Biochemist: What surface does this minibinder cover on its target, a type II toxin-antitoxin system HicB family antitoxin from Bacillota?

The target: MKNNSYVYPAILSYESDGISIEFPDLPGCLPCANNIDEAIKNSKEAMALHLYDLEESNKEIPEPSSIDNIKLEKNETLLLVKVNMSLFRDDILNGKKEAPPPCTAGEDFKTVNPPHSS

The starting binder: SSEVYREALELIEKLDEIVDDEEADLLQERFLRIAQKATGEDARIIRIIGIRMARYIDRIIQRRQ

A model of the two together, with the target as the first chain:
């Protein structure tokens, strides 16, 4: 079943080089941003895309966590994100929207076989 | 600092005036900017205020569904 809108809590982490965002209920939905305006915009777009993918894959849509169960660290704050899925689906189908780039929140990767080209 | 706390209180006063999703988004945007400035002891207080604001906004959104 497809819903017209969704609301989920997001946790924003203020870091020296930007803002990392995670959704406790949407594993892998990890947008980032350089500033607050981008953080809100990217959160909406990443969340909508994540939910769109779940819908198109016929997967269950997770229930949003209760705000009372969310714990924040010192550099974190809470944002409630609401998206209009009807508008998002229209924009995706018409090629008007691009997903924001994912970011790697607090992870270092070492690989023994990385090609490095620039 | 007292400036960060004062700004947060001003936003709390506006919670009762929210009537739609766009106003809720704008209020959250302003709060996020205040939270970004919070350091040290202010960060703890700002987190508490942020959770209370999110609770209030969540109730408004759910009443409109």
């Amino acid at each position: 079943m497809k819903n017209n809108s969704y609301v989920y809590p997001a946790i924003l982490s203020y870091e020296s080089d930007g803002i990392s965002i995670e959704f406790p209920d949407l594993p892998g939905c990890l947008p980032c941003a350089n500033n607050i305006d981008e953080a809100i915009k990217n959160s909406k777009e990443a969340m909508a895309l994540h939910l769109y993918d779940l819908e198109e894959s016929n997967k269950e849509i997770p229930e949003p966590s209760s705000i009372d169960n969310i714990k924040l660290e010192k550099n974190e704050t809470l944002l409630l994100v609401k998206v209009n899925m009807s508008l998002f689906r229209d924009d995706i189908l018409n090629g008007k929207k691009e997903a924001p780039p994912p970011c790697t929140a607090g992870e270092d990767f070492k690989t023994v076989n990385p090609p490095h080209s620039s | 600092s007292s400036e960060v706390y004062r700004e947060a209180l001003e936003l709390i006063e506006k919670l009762d005036e929210i009537v739609d999703d766009e106003e809720a988004d704008l209020l959250q945007e302003r709060f996020l900017r205040i939270a970004q400035k919070a350091t040290g002891e202010d960060a703890r207080i700002i987190r508490i205020i942020g959770i209370r604001m999110a609770r209030y906004i969540d109730r408004i959104i759910q009443r409109r569904q």

Structural biologist: Its second and third helices cover hydrophobic strand residues, including target Leu78 and Leu80, and neighboring helices bearing Asp37, Lys44 and Asp68. All structures and binding changes here are computed, with none measured at the bench.

Biochemist: How does the binder replacement Glu29Phe rate for affinity?

Structural biologist: Negative, by prediction. Glu29, in helix 2, touches target Ile40 and sits near the like charge of Asp37. Phenylalanine removes that repulsion and adds packing on Ile36 and Asp37, but binder Arg33 loses its salt bridge to Asp37, which may offset the gain.

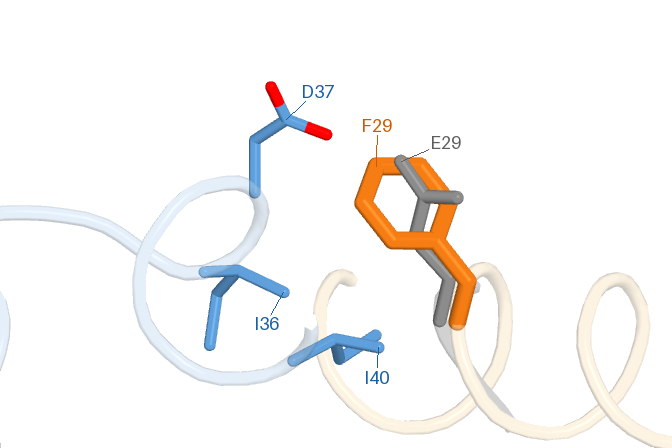
Glu29Phe beside target Ile36, Asp37 and Ile40, with the old side chain gray, the new orange and target residues blue. Here and below, any dashes link polar atoms that lie close in one sampled model; the discussion ignores those that don't recur across predictions.

Biochemist: Is the design with Gln28Tyr, Glu29Asp and Ala54Ile an upgrade or a downgrade?

Structural biologist: A large predicted downgrade, with no reliable placement on the target. Tyrosine cannot reproduce the amide with which Gln28 hydrogen-bonds to the target's Leu80 backbone, and branched isoleucine might fit poorly where Ala54 meets Ile67, Leu78 and Leu80. No replacement can be singled out.

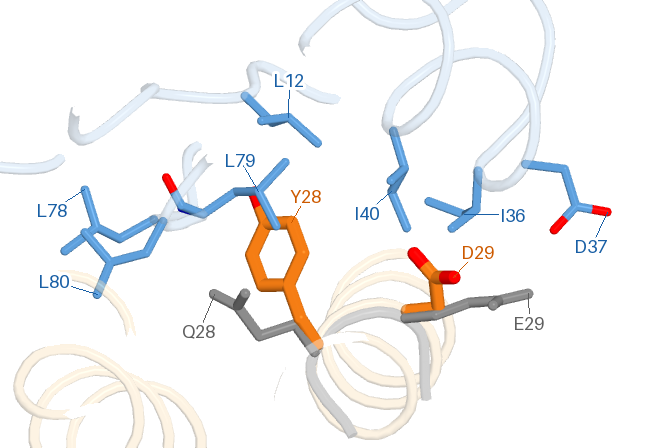
Gln28Tyr and Glu29Asp, overlaid on the earlier pose, near target Ile36, Asp37, Ile40, Leu79 and Leu80.

Biochemist: Do Ala35Gly and Arg55Met undermine what the running best does well?

Structural biologist: Yes, severely, in the prediction, and the binding mode becomes uncertain. Ala35 rests on target Tyr14, while Arg55, in helix 3, pairs with Asp68. Glycine tends to loosen helices and methionine cannot form a salt bridge, so either could contribute.

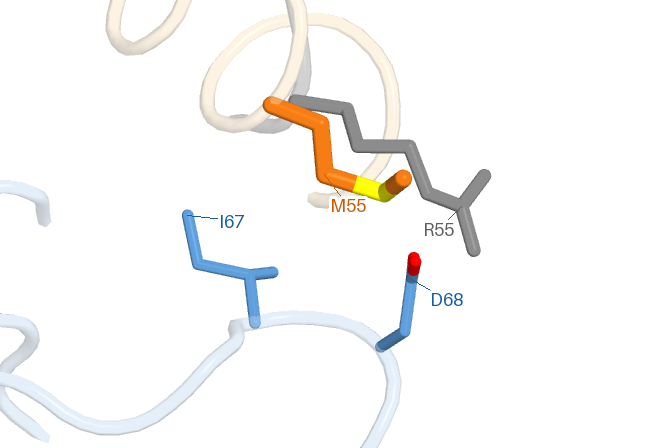
Arg55Met with target Ile67 and Asp68.

Biochemist: Would Ala54Leu hurt how the binder sticks?

Structural biologist: No, it is predicted to help. Alanine touches target Ile67, Leu78 and Leu80; leucine engages only the two leucines, but plausibly fills the space against them better. Binder Arg47 and Ile61 gain hydrogen bonds involving the backbone, though Leu32 loses some contacts. This becomes the running best.

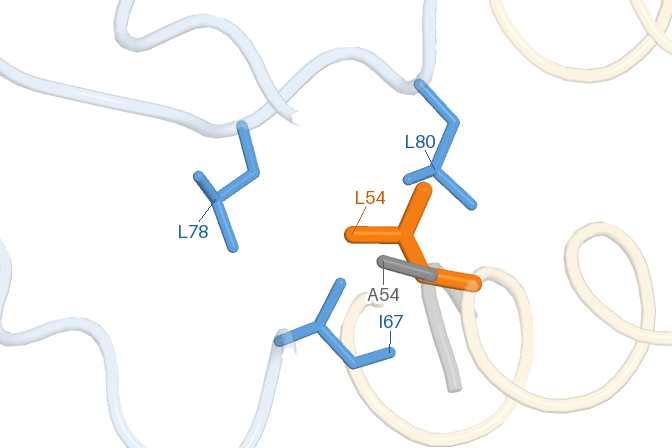
Ala54Leu among target Ile67, Leu78 and Leu80.

Biochemist: How would you rate Leu32Lys with Arg55Lys?

Structural biologist: Strongly negative, most likely, and no dependable pose emerges. Leu32 lies against target Ile36 and Thr77, where lysine would risk burying a charge. Lys55 stays positive but has less reach than arginine toward target Asp68. Their effects cannot be separated.

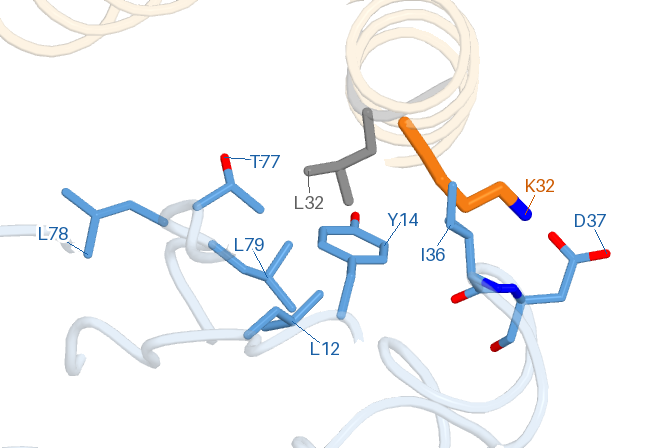
Leu32Lys, superimposed on the earlier pose, near target Tyr14, Ile36 and Thr77.

Biochemist: Upgrade or downgrade for Glu29Phe, Arg47Tyr and Ile57Phe together?

Structural biologist: A steep computed downgrade, without a convincing docked structure. Arg47 hydrogen-bonds to the target backbone at Leu72, Glu73 and Glu76, a network tyrosine is unlikely to match. Ile57 only grazes target Leu80, and Phe29 already fares poorly alone, so the cause is unresolved.

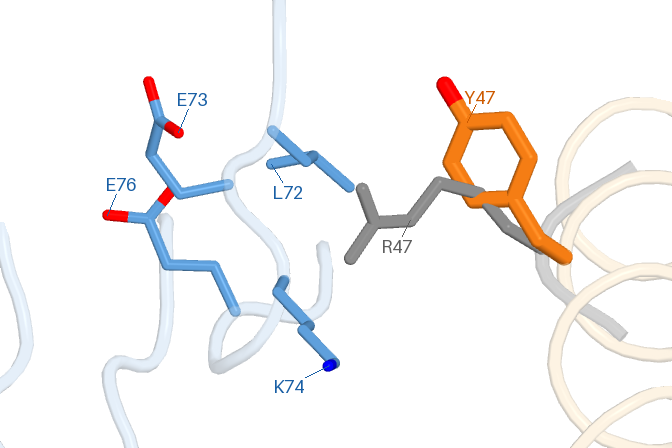
Arg47Tyr with target Leu72, Glu73, Lys74 and Glu76.

Biochemist: Do Gly50His, Arg52Glu and Asp58Leu undermine the running best?

Structural biologist: No, they are predicted to build on it. All lie in helix 3. Gly50 has no lasting contact, whereas histidine hydrogen-bonds to target Thr77 and leans on Leu78. Asp58 sits against target Leu80; leucine only brushes it and Val7, but suits their nonpolar character. Residue 52 stays off the interface. The credit belongs to the set, and all three carry forward.

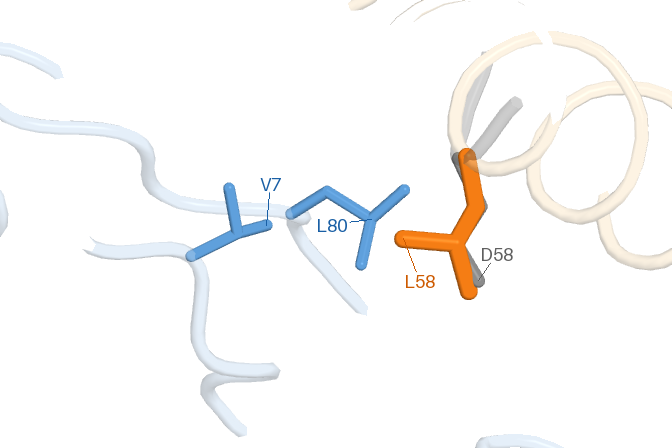
Asp58Leu beside target Val7 and Leu80.

Biochemist: Would Leu58Glu hurt binding?

Structural biologist: Yes, it's predicted to hurt badly. Glutamate trades leucine's light contacts with target Val7 and Leu80 for one with Ile67. A carboxylate is probably costly in these greasy surroundings, although earlier designs accommodate the shorter aspartate, so charge alone may not explain the size of the drop.

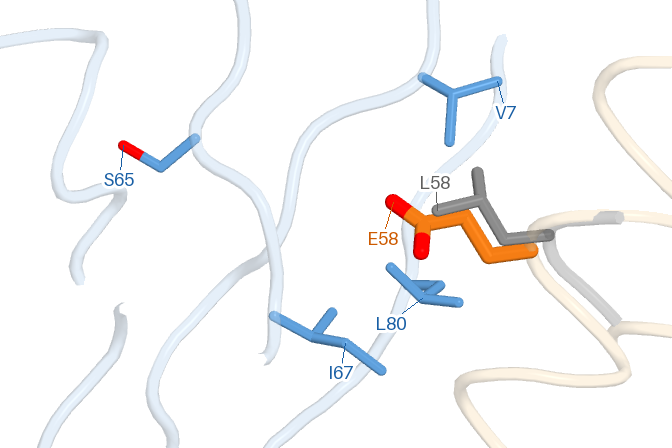
Leu58Glu with target Val7, Ser65, Ile67 and Leu80.

Biochemist: Positive, negative or null for Ala35Gln with Gln36Arg?

Structural biologist: Positive, most likely. Ala35 by now has no consistent partner, and glutamine reaches target Thr77 with a hydrogen bond. Binder Arg36 keeps its predecessor's packing on target Tyr14 and Ile36, for which its long aliphatic stem seems suited. Neither is tested alone, and both join the running best.

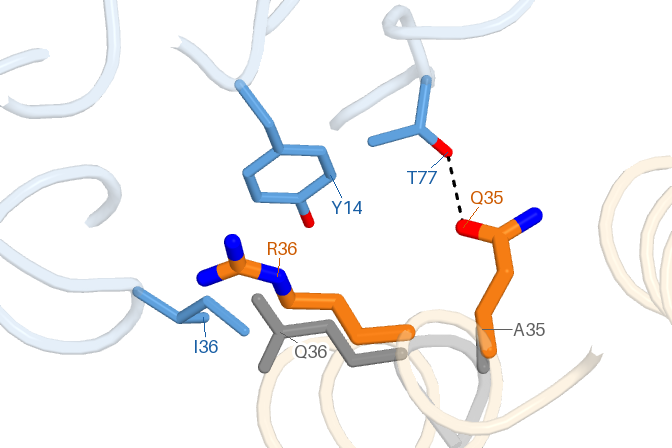
Ala35Gln and Gln36Arg with target Tyr14, Ile36 and Thr77.

Biochemist: Is the design with Asp21Phe, Leu54Gln and Arg64Asn an upgrade?

Structural biologist: It is a major downgrade, as modelled. Phe21 contacts target Leu80 and Lys82 but forfeits aspartate's salt bridge to that lysine. Gln54 still meets Leu78 and Leu80, adding a hydrogen bond to the Leu78 backbone, yet brings a polar group onto a hydrophobic patch. Either might be costly; residue 64 has no stable contact before or after.

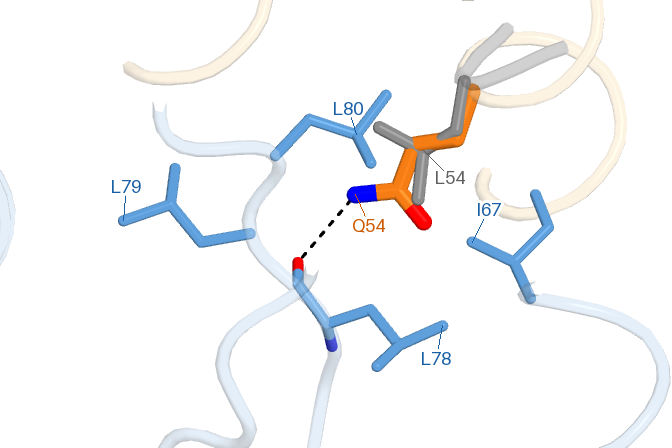
Leu54Gln near target Ile67, Leu78, Leu79 and Leu80.

Biochemist: Does Leu54Ala undermine the running best?

Structural biologist: Yes, it is expected to. Alanine keeps target Leu80 but loses Leu78, and new contacts elsewhere, including a hydrogen bond from binder His50 to the Leu78 backbone, apparently do not compensate. The comparison now favors leucine in two backgrounds.

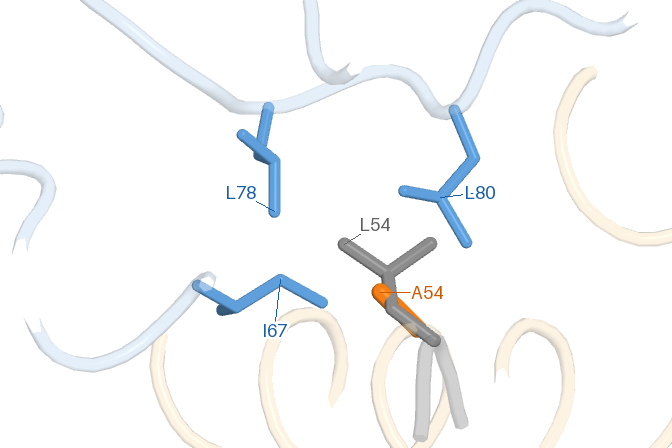
Leu54Ala with target Ile67, Leu78 and Leu80.

Biochemist: Would Asp25Thr and Arg36Asp hurt how it sticks?

Structural biologist: Yes, the predicted loss is large. Thr25 touches target Lys82, giving up aspartate's contact with Ile40 and salt bridge to Lys44, which binder Glu29 takes over. Asp36 retains its contacts with target Tyr14 and Ile36 and hydrogen-bonds to the tyrosine. The charge changes may matter, but the contacts do not settle it.

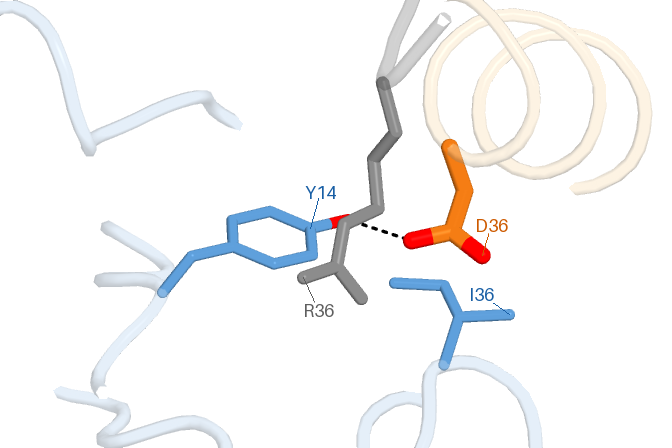
Arg36Asp beside target Tyr14 and Ile36.

Biochemist: How do Gln28Met and Arg55Tyr rate?

Structural biologist: Very negative, by prediction, leaving no trustworthy arrangement of the complex. Methionine lacks the amide for Gln28's bond to the target's Leu80 backbone, and tyrosine lacks the charge for Arg55's pairing with Asp68. Either loss could be responsible.

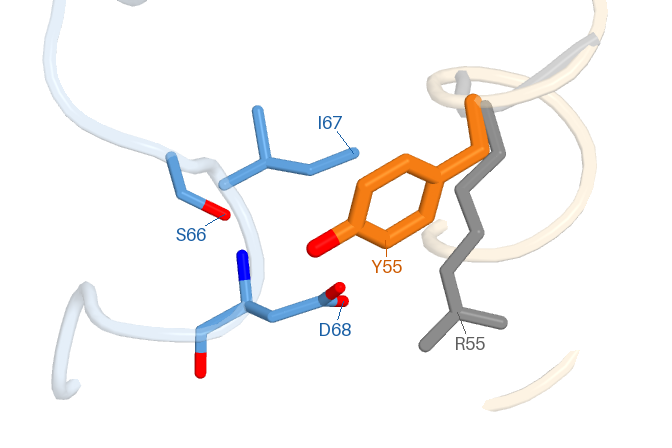
Arg55Tyr, placed on the earlier pose, with target Ser66, Ile67 and Asp68.

Biochemist: Upgrade or downgrade for Arg47Lys with His50Thr?

Structural biologist: A predicted downgrade. Lys47 leaves target Leu72 but keeps the backbone bond to Glu76, adds others to Glu73 and Lys74, and touches Thr77. Thr50 loses histidine's contacts with target Thr77 and Leu78. That loss looks the likelier cause, though it is not isolated.

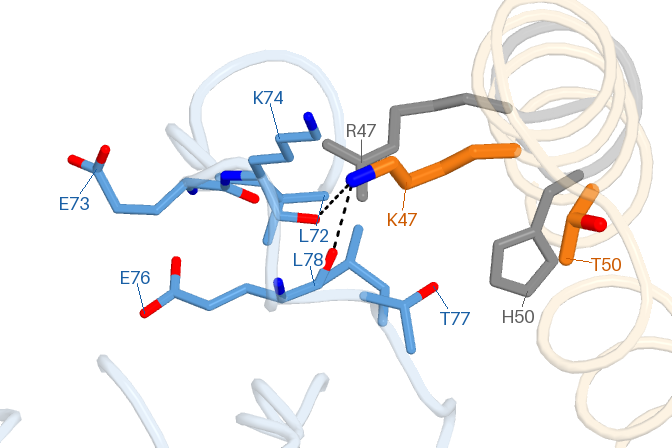
Arg47Lys and His50Thr along target Leu72, Glu73, Lys74, Glu76, Thr77 and Leu78.

Biochemist: Does Glu29Arg undermine the running best?

Structural biologist: No, it is computed to keep pace. Arginine turns the like-charge encounter with target Asp37 into a salt bridge and keeps Ile40, while leaving Ile36. Binder Arg33 also pairs with Asp37. The contacts do not explain why better charge matching brings no gain, and Glu29 stays.

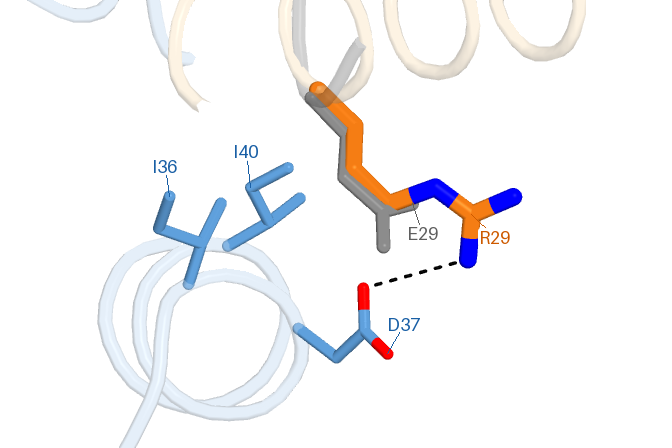
Glu29Arg near target Ile36, Asp37 and Ile40.

Biochemist: Would Asp21Gln and Arg36Tyr hurt binding?

Structural biologist: Yes, they are predicted to hurt a great deal. Gln21 still touches target Lys82 but cannot form the salt bridge. Tyr36 keeps target Tyr14 while losing Ile36, and binder Arg47 slips off Leu72. Both replacements remove an interaction, so neither takes sole blame.

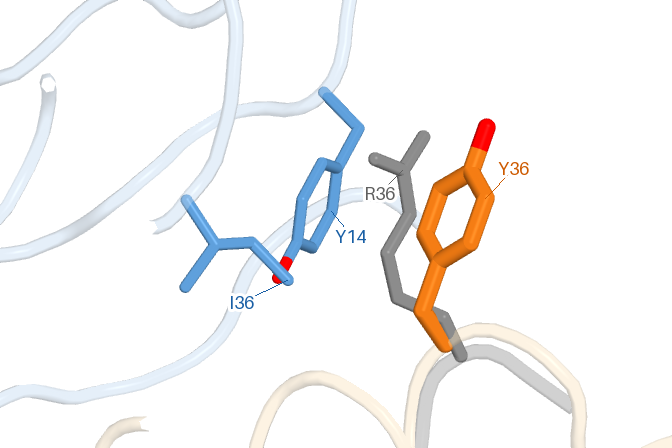
Arg36Tyr with target Tyr14 and Ile36.

Biochemist: Which design comes out best overall?

Structural biologist: The one carrying Ala35Gln, Gln36Arg, Gly50His, Arg52Glu, Ala54Leu and Asp58Leu. It has a confidently modelled interface and is predicted to bind far better than the start.

Its sequence: SSEVYREALELIEKLDEIVDDEEADLLQERFLRIQRKATGEDARIIRIIHIEMLRYILRIIQRRQ

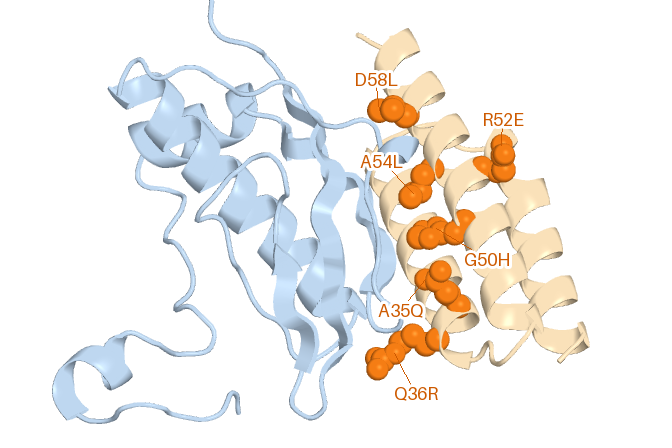
The whole final complex, with the target pale blue, the binder pale orange and side chains that differ from the start as orange spheres.

Biochemist: So what does this target want from a binder?

Structural biologist: The predictions favor a hydrophobic center. The clearest evidence is for leucine at binder position 54, against target Leu78 and Leu80, and leucine over glutamate at 58. Binder Ile57 and Ile61 extend that patch, while Leu32 and the stem of Arg36 cover target Ile36.

Around it, they favor hydrogen bonders: binder Gln35 and His50 for target Thr77, Gln28 for the Leu80 backbone, and Arg47 for the Glu76 backbone. Binder Asp21, Asp25 and Arg55 supply opposite charges for target Lys82, Lys44 and Asp68. These preferences are less certain, because those positions only change in combination.

Binder position 29 takes glutamate or arginine about equally well. The predictions argue against phenylalanine there, alanine at 54 and glutamate at 58, and more tentatively against giving up those three salt bridges or putting polar side chains into the hydrophobic center.